# Editing a minibinder against ribosomal protein uS8

The target is the small ribosomal subunit protein uS8 from Katanobacteria. Its binding site combines hydrophobic side chains and strand backbone with several lysines and arginines. The binder is a helical, 68-residue miniprotein.

Target sequence: MDKIANLISSLKNATMAGKSSVETGLFKQGKEILEVFKSKGLIKGLKVFKDEESGFKGMHIDLVDLNGAVRKLETVRLSKPGRRVYSDFKKLLKVKNGLGVLVVSTSRGMMGGEEARKKKLGGELICKAHFI

Starting binder: GEEEELQSELMDLLGEMPMTVPRMVRAAQVLQKLGFSKKEAYLIVKFFAMEADDPELIRRFKEAFEAQ

Backbone model:
């Protein structure tokens, strides 16, 4: 099971369906990816919650809208267990027009490719997302 | 090694603009050599090509790669 692939597919599908929000289960890498998405404006907000009765922990994700319509996201999973994709910092390329992010897992944590390049950190290419 | 060279080639192919159909096909082939299925390789390269905002490029890539 690839929780990251499921997360980014859920985001894409929710935006394609015109939903203003989506809820998912909480996991460390998922929260880190979504914080990067939030910092780049690909999601509007992120809240962690816990259902006190069941103990279920999740994330509530507010999606971005423009003029009352949810902005559609396209996403792709890159590196997977058993099939790694990685790059040094010099080959981490800018996302054109700032409408997206390449998420890189570095020794200093997950960050966008632009931030990783500035910090001279290479790493594993986790996923990519941008508005369509 | 060979995998490191494939990884380097992949990053060069996906990062160069403007994207062309031959480079996109090669990038997808490199992804297959790295263990991705044909479908996965197509979707990854298609997604990188979407930054060019050129639907005809994506259509031509699909046709060229499916003919492989």
């Amino acid at each position: 099971m690839d929780k990251i692939a499921n997360l980014i597919s859920s985001l894409k599908n929710a935006t394609m369906a015109g939903k203003s929000s989506v809820e998912t289960g909480l996991f460390k890498q998922g929260k880190e990816i979504l914080e990067v998405f939030k910092s780049k404006g690909l999601i509007k907000g992120l809240k962690v919650f816990k259902d006190e009765e069941s103990g279920f922990k999740g994330m509530h994700i507010d999606l971005v809208d423009l003029n009352g319509a949810v902005r559609k996201l396209e996403t792709v999973r890159l590196s997977k267990p058993g099939r790694r994709v990685y790059s040094d910092f010099k080959k981490l390329l800018k996302v054109k027009n700032g409408l997206g992010v390449l998420v890189v897992s570095t020794s200093r944590g997950m960050m966008g490719g632009e931030e990783a390049r500035k910090k001279k950190l290479g790493g594993e290419l986790i996923c990519k997302a941008h508005f369509i | 090694g060979e995998e490191e060279e494939l990884q380097s080639e992949l990053m060069d192919l996906l990062g160069e603009m403007p994207m062309t159909v031959p480079r996109m096909v090669r990038a997808a082939q490199v992804l297959q050599k790295l263990g991705f299925s044909k479908k996965e390789a197509y979707l990854i390269v298609k997604f990188f090509a979407m930054e060019a905002d050129d639907p005809e490029l994506i259509r031509r890539f699909k046709e060229a790669f499916e003919a492989q």

All structures and binding effects are computed estimates, untested by experiment. Each round edits the template, the best design so far, and is compared with it. Residues belong to the binder unless attributed to the target.

## Round 1: p.Phe36Leu

Loop residue Phe36 rests against target Leu78, Arg83 and Val85. Incorporating p.Phe36Leu is predicted to reduce affinity, so the template stands. The variant cannot be placed reliably; leucine may cover this patch less fully than an aromatic ring.

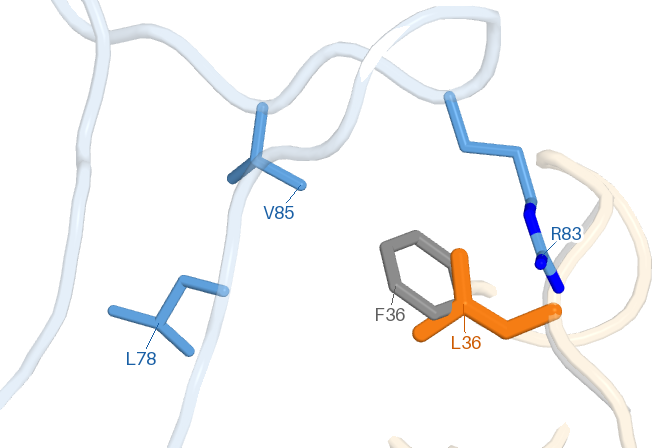
p.Phe36Leu overlaid on the template's pose near target Leu78, Arg83 and Val85, with the old side chain gray, the new one orange and target residues blue. Throughout, dashed lines are the polar contacts of just the one model drawn; only those that persist from model to model count as bonds in the text.

## Round 2: p.Gln7Asn

In helix 1, Gln7 hydrogen-bonds to the backbone of target Arg84 and Tyr86 and contacts target Val85. The variant's modeled binding far outperforms the template's, and it becomes the template.

Asn7 keeps these interactions and adds packing with target Tyr86. Glu3 and Met11 also gain contacts, although Glu40 and Glu51 lose salt bridges to target lysines. The shorter amide probably seats the helix more snugly.

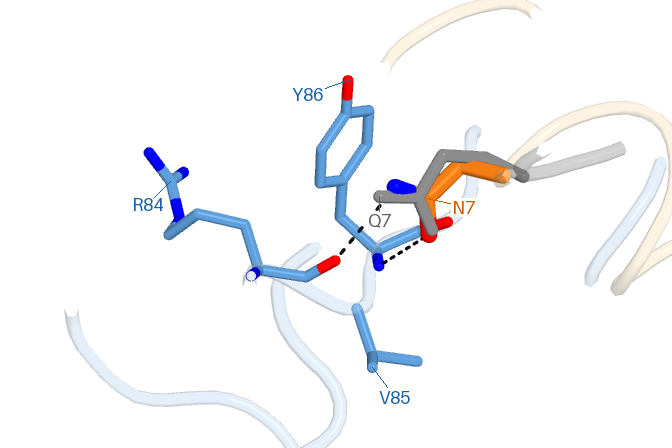
p.Gln7Asn beside target Arg84, Val85 and Tyr86.

## Round 3: p.Asn7Asp, p.Phe47Gln and p.Met50Gly

Asn7 bonds to target backbone. In helix 3, Phe47 covers target Glu74, Thr75, Val76, Lys128 and His130, while Met50 meets target Leu99 and His130. The predicted verdict is greatly reduced binding, and the edits are dropped.

No dependable binding position emerges. Aspartate lacks the amide's hydrogen-bond donor and the other edits remove hydrophobic surface, so any could contribute.

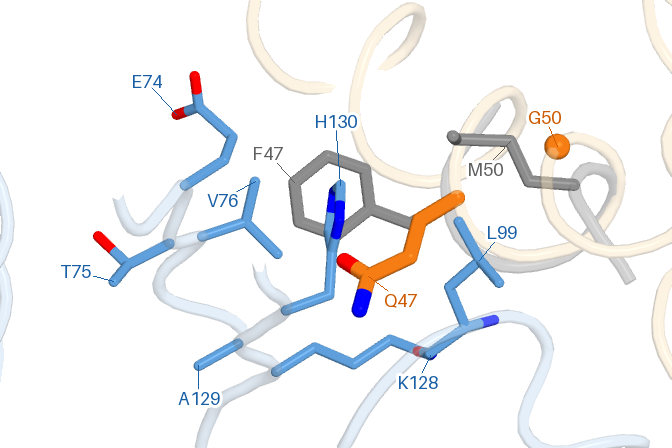
p.Phe47Gln and p.Met50Gly overlaid on the template's pose near target Val76, Leu99 and His130.

## Round 4: p.Glu40Asp

Glu40, in helix 3, forms a salt bridge with target Arg83. The variant is expected to be a weaker binder than the template and is set aside. Asp40 makes no lasting contact, and Met11 loses target Val95. The shorter acid probably reaches the arginine less readily.

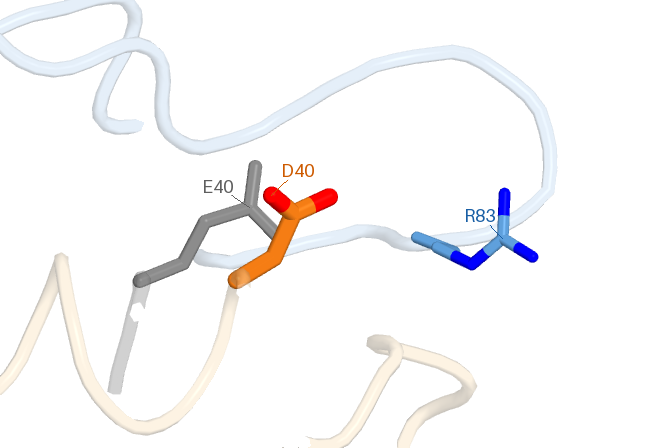
p.Glu40Asp with target Arg83.

## Round 5: p.Met11Ala

Met11 extends from helix 1 to target Ser87, Lys91, Val95 and Leu125. Incorporating p.Met11Ala is predicted to reduce affinity sharply, so methionine stays. Ala11 retains only target Lys91, while Leu14 and Phe48 also lose target Val95. A methyl group likely leaves this largely hydrophobic recess underfilled.

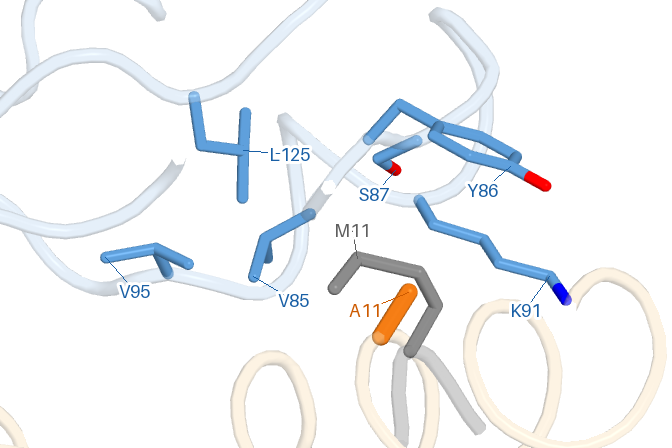
p.Met11Ala among target Ser87, Lys91, Val95 and Leu125.

## Round 6: p.Phe47Met

Phe47 lies across target Glu74 to Val76, Lys128 and His130. The variant's computed binding outperforms the template's, and the edit is carried forward. Met47 keeps those partners and adds target Ala129, though Leu14 and Met50 each shed a contact. An aliphatic chain may fit these strands better than a flat ring.

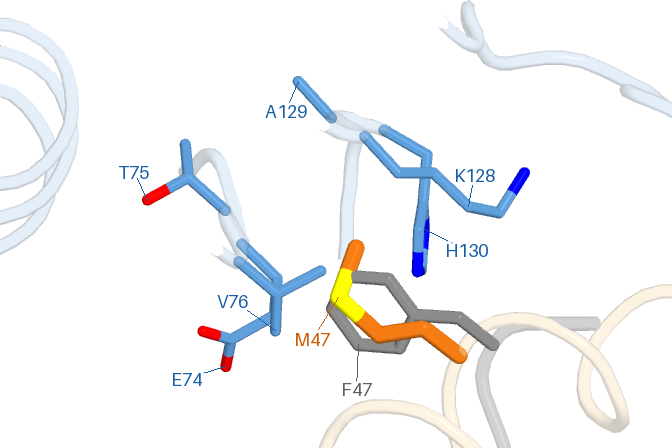
p.Phe47Met against target Glu74 to Val76 and Lys128 to His130.

## Round 7: p.Asn7Trp, p.Leu34Lys and p.Phe48Trp

Asn7 bonds to target Arg84 and Tyr86, Leu34 in helix 2 grazes target Gly82 to Arg84, and Phe48 in helix 3 contacts target Val95 and Lys128. The modeled verdict is much weaker binding, leaving the template unchanged.

Trp7 bonds to the backbone of target Lys91 instead, and Met11 loses target Ser87 and Leu125. Trp48 trades target Val95 for Leu102, while Lys34 remains peripheral. The bulky rings may disturb the fit, but their effects cannot be separated.

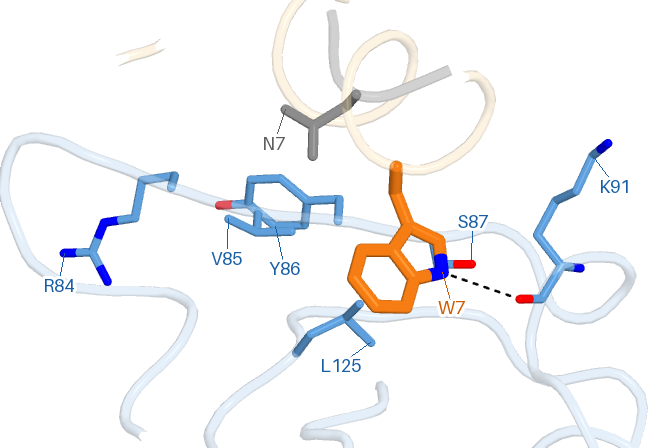
p.Asn7Trp near target Arg84 to Ser87, Lys91 and Leu125.

## Round 8: p.Glu3Asp, p.Gly15Asp and p.Ile44Leu

In helix 1, Glu3 contacts target Tyr86 and Gly15 skirts target Lys94 and Val95. Ile44, in helix 3, sits against target Val76 and Leu78. The variant is predicted to be a far weaker binder and is discarded. Its placement is uncertain; crowding at position 15 or altered branching at 44 could be involved.

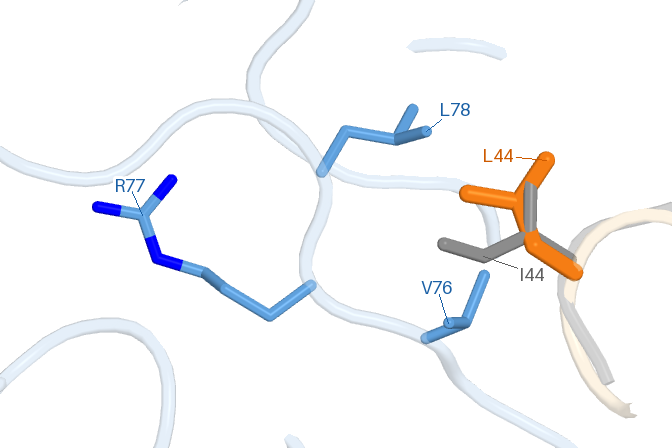
p.Ile44Leu with target Val76, Arg77 and Leu78.

## Round 9: p.Leu34Ile, p.Phe36Leu and p.Glu40Asp

Leu34, Phe36 and Glu40 surround target Arg83, with Phe36 also covering target Leu78 and Val85. Incorporating these edits is expected to reduce affinity greatly, and none is kept.

Ile34 stays marginal, and Leu36 retains only target Arg83. Asp40 does form the salt bridge here, so lost hydrophobic packing is a plausible contributor.

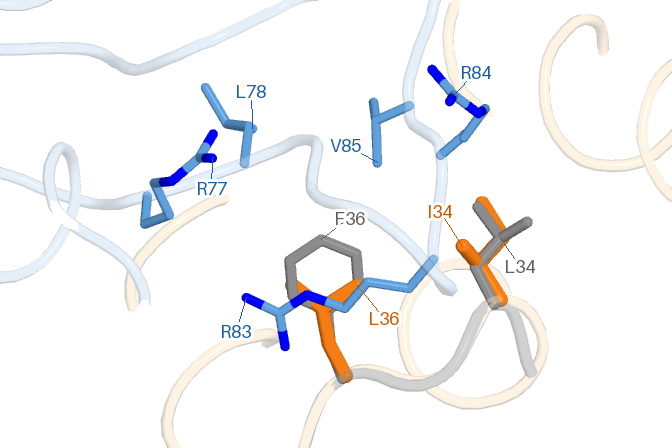
p.Phe36Leu and p.Leu34Ile near target Leu78, Arg83 and Val85.

## Round 10: p.Glu4Tyr

Glu4, in helix 1, only brushes target Tyr86. The variant's predicted binding roughly parallels that of the template, which is retained. Tyr4 makes equally slight contact, so the ring apparently adds little.

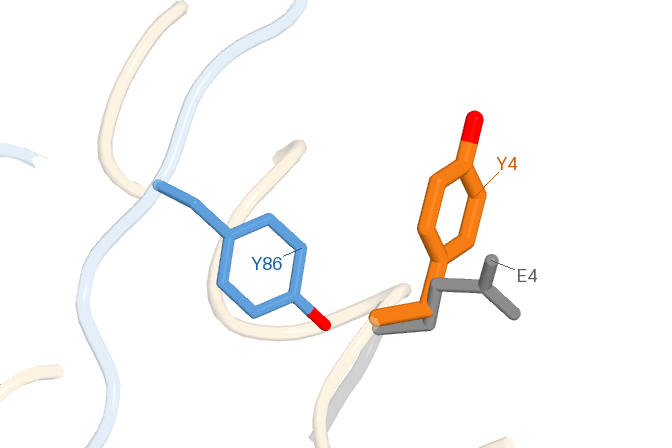
p.Glu4Tyr beside target Tyr86.

## Round 11: p.Glu4Ala

This edit trims the same glutamate near target Tyr86. The computed verdict is essentially unchanged binding, and Glu4 stays. Ala4 also just skims the tyrosine, suggesting that size and charge matter little here.

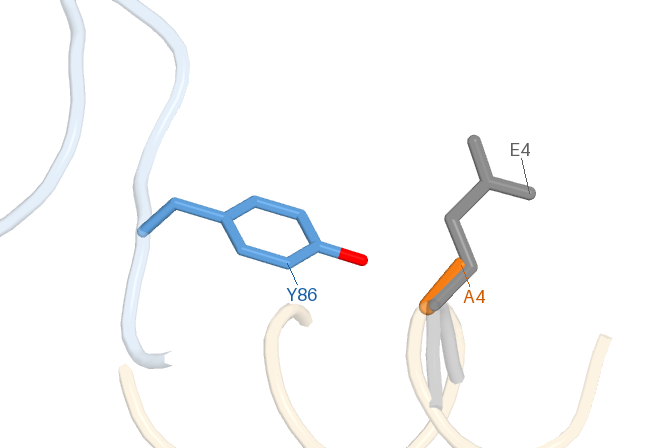
p.Glu4Ala beside target Tyr86.

## Round 12: p.Met24Ser, p.Leu43Arg and p.Phe65Tyr

Met24 in helix 2 and Phe65 in helix 4 have no persistent target partners, whereas Leu43 in helix 3 contacts target Glu74 and Val76. The variant is predicted to be a stronger binder and becomes the template.

Arg43 keeps target Val76, forms a salt bridge with target Glu74 and hydrogen-bonds to the backbone of target Thr75, despite a nearby like charge on target Lys12. Phe48 gains target Leu78, and Glu51 gains packing with target Leu99. Ser24 and Tyr65 remain off the interface, making arginine a plausible but unproven source of the gain.

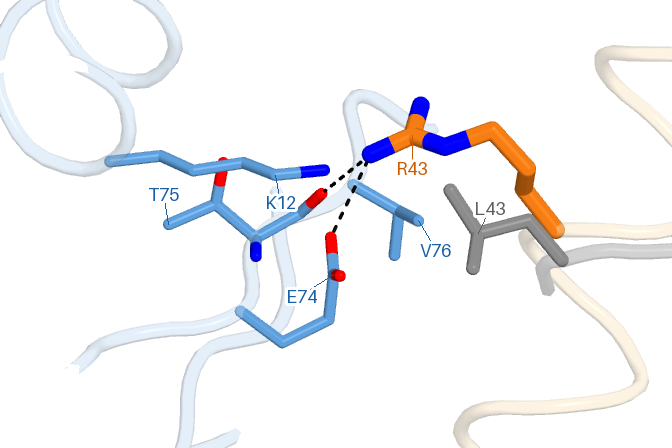
p.Leu43Arg with target Lys12, Glu74, Thr75 and Val76.

## Round 13: p.Met47Ile

Met47 spans target Glu74 to Val76 and Lys128 to His130. Incorporating p.Met47Ile is not expected to alter affinity appreciably, so the template stands. Ile47 has the same partners, suggesting that either aliphatic shape fits.

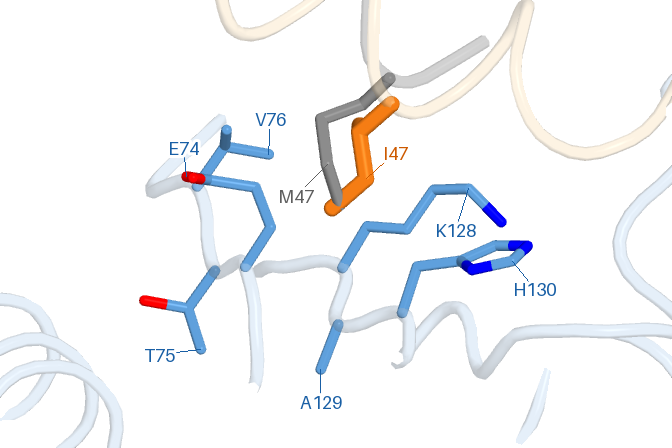
p.Met47Ile against target Glu74 to Val76 and Lys128 to His130.

## Round 14: p.Glu3Tyr, p.Glu4Gln and p.Phe48Met

Glu3 contacts target Tyr86, Glu4 grazes it, and Phe48 meets target Leu78, Val95 and Lys128. The variant's modeled binding falls far below the template's, and it is rejected.

Tyr3 hydrogen-bonds to the backbone of target Gly82, and the Gln4 backbone bonds to target Tyr86. Met48 exchanges target Leu78 and Val95 for Leu102, and neighboring residues lose packing. The new bonds may not offset a poorer fit along helix 3.

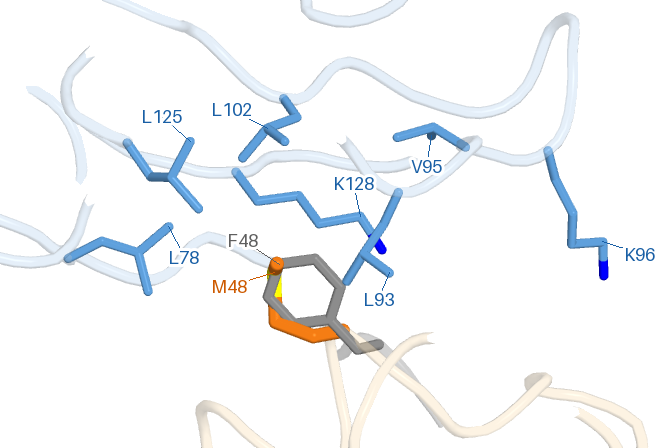
p.Phe48Met among target Leu78, Val95, Leu102 and Lys128.

## Round 15: p.Glu3Val, p.Met11Gly and p.Leu34Met

Glu3 lies against target Tyr86, Met11 reaches target Ser87, Lys91 and Leu125, and Leu34 borders target Gly82 to Arg84. The predicted verdict is severely reduced binding, so the edits are abandoned.

No reliable arrangement is found. Glycine removes the Met11 side chain and can destabilize a helix, which fits the alanine result without excluding the other edits.

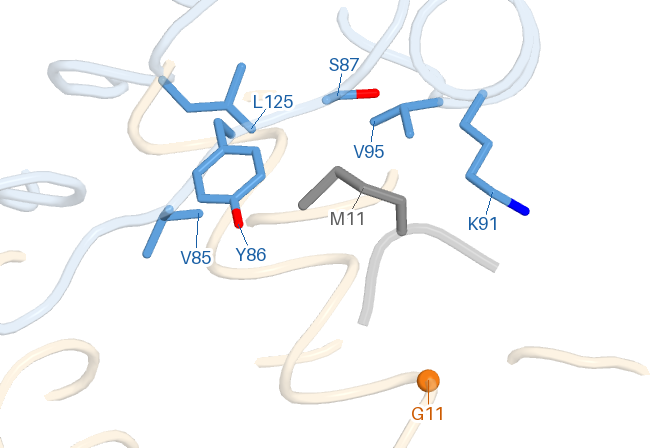
p.Met11Gly overlaid on the template's pose near target Ser87, Lys91 and Leu125.

## Round 16: p.Glu51Met

Glu51, in helix 3, lies along the target's Lys96 to Leu99 loop, hydrogen-bonding to the backbone of Gly98 and Leu99 and forming a salt bridge with target Lys128. The variant is modeled as a weaker binder, and glutamate stays.

Met51 touches target Lys96 to Gly98 but loses the polar bonds, which probably depend on the carboxylate.

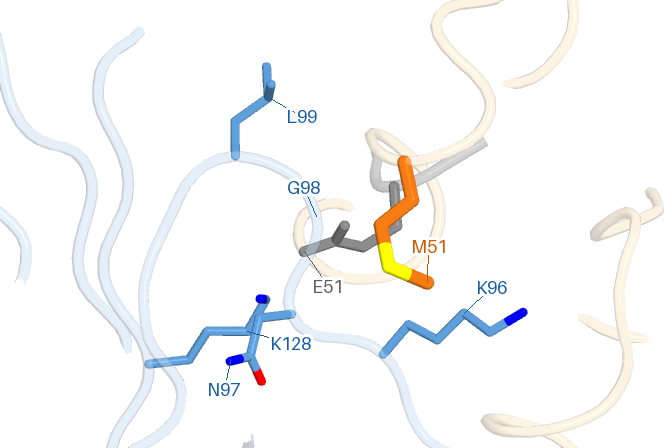
p.Glu51Met with target Lys96 to Leu99 and Lys128.

## Round 17: p.Asn7Trp, p.Leu10Phe and p.Met50Tyr

Asn7 bonds to target Arg84 and Tyr86, Leu10 in helix 1 skims target Val85, and Met50 contacts target His130. Incorporating these edits is predicted to reduce affinity steeply, and the template holds.

Trp7 meets target Val85 and Leu125 without the backbone bonds, while Phe10 and Tyr50 find no stable partners. Met11 again loses target Ser87 and Leu125, suggesting that tryptophan displaces it.

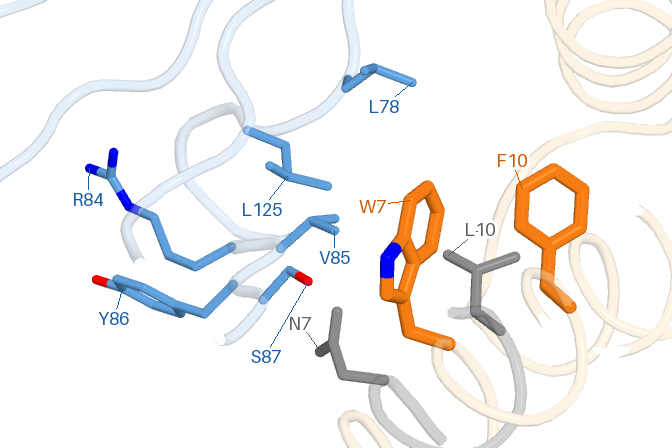
p.Asn7Trp and p.Leu10Phe near target Arg84, Val85, Tyr86 and Leu125.

## Round 18: p.Phe48Ser

Phe48 sits among target Leu78, Val95 and Lys128. The variant's expected binding falls far short of the template's, so phenylalanine remains. The complex cannot be modeled with confidence, probably because a small polar residue leaves this hydrophobic space empty.

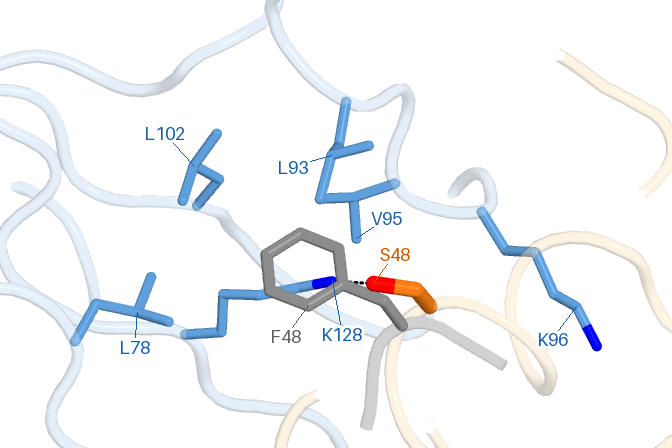
p.Phe48Ser overlaid on the template's pose near target Leu78, Val95 and Lys128.

## Round 19: p.Asn7Gln, p.Arg43Leu and p.Met47Phe

These edits restore starting residues where Asn7 binds target Arg84 to Tyr86, Arg43 engages target Glu74 to Val76, and Met47 spans that strand and target Lys128 to His130. The computed verdict is greatly reduced binding, and the template is kept.

Gln7 retains the backbone bonds but loses target Val85. Leu43 merely brushes target Val76, and Phe47 loses target Lys128 and Ala129. This agrees with the earlier gains without apportioning them.

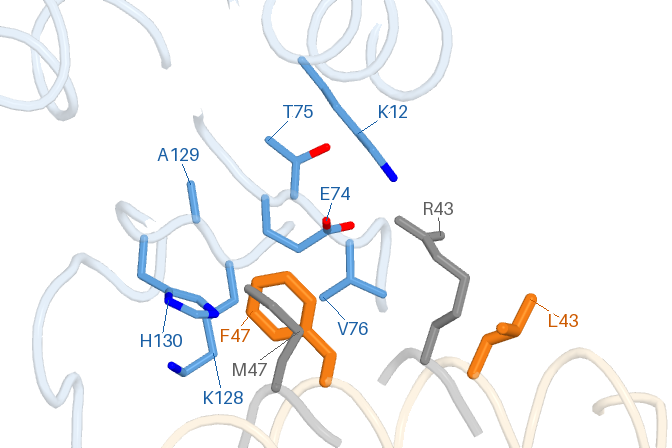
p.Met47Phe and p.Arg43Leu near target Glu74, Val76, Lys128 and His130.

## Final design

The best design, from round 12, carries p.Gln7Asn, p.Met24Ser, p.Leu43Arg, p.Phe47Met and p.Phe65Tyr. Its interface is confidently modeled, and its predicted binding far exceeds that of the starting binder.

Final binder: GEEEELNSELMDLLGEMPMTVPRSVRAAQVLQKLGFSKKEAYRIVKMFAMEADDPELIRRFKEAYEAQ

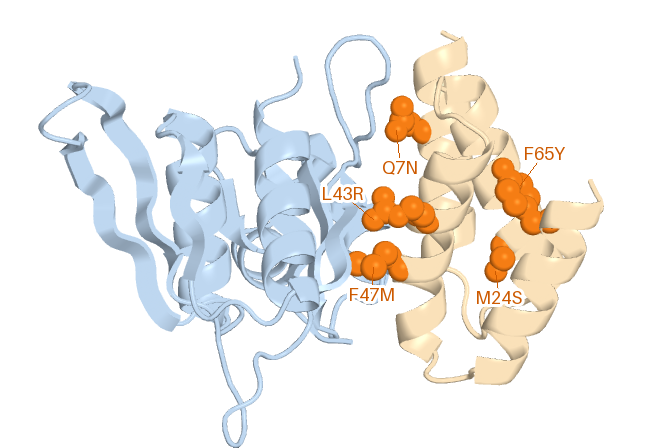
The final complex, with the target pale blue, the binder pale orange and side chains that differ from the start as orange spheres.

## What the target wants

On helix 1, the predictions favor a short amide at position 7, bonded to the backbone of target Arg84 and Tyr86, and a long hydrophobic chain at 11 that reaches target Leu125. Position 4 appears tolerant.

They also favor phenylalanine at 36, against target Leu78 and Val85, and at 48, against target Leu78 and Val95. Position 47 suits methionine or isoleucine. Ile44 adds packing with target Val76 and Leu78, though it is never edited alone.

Around this core, the models prefer glutamate at 40 for target Arg83 and at 51 for target Lys128 and the nearby loop backbone. Arginine at 43 complements target Glu74, although its benefit is not isolated.

The predictions argue against shrinking residues 11, 36, 40 or 48 and against removing the carboxylate at 51. Tryptophan at 7 also looks unfavorable, on evidence from combined edits only.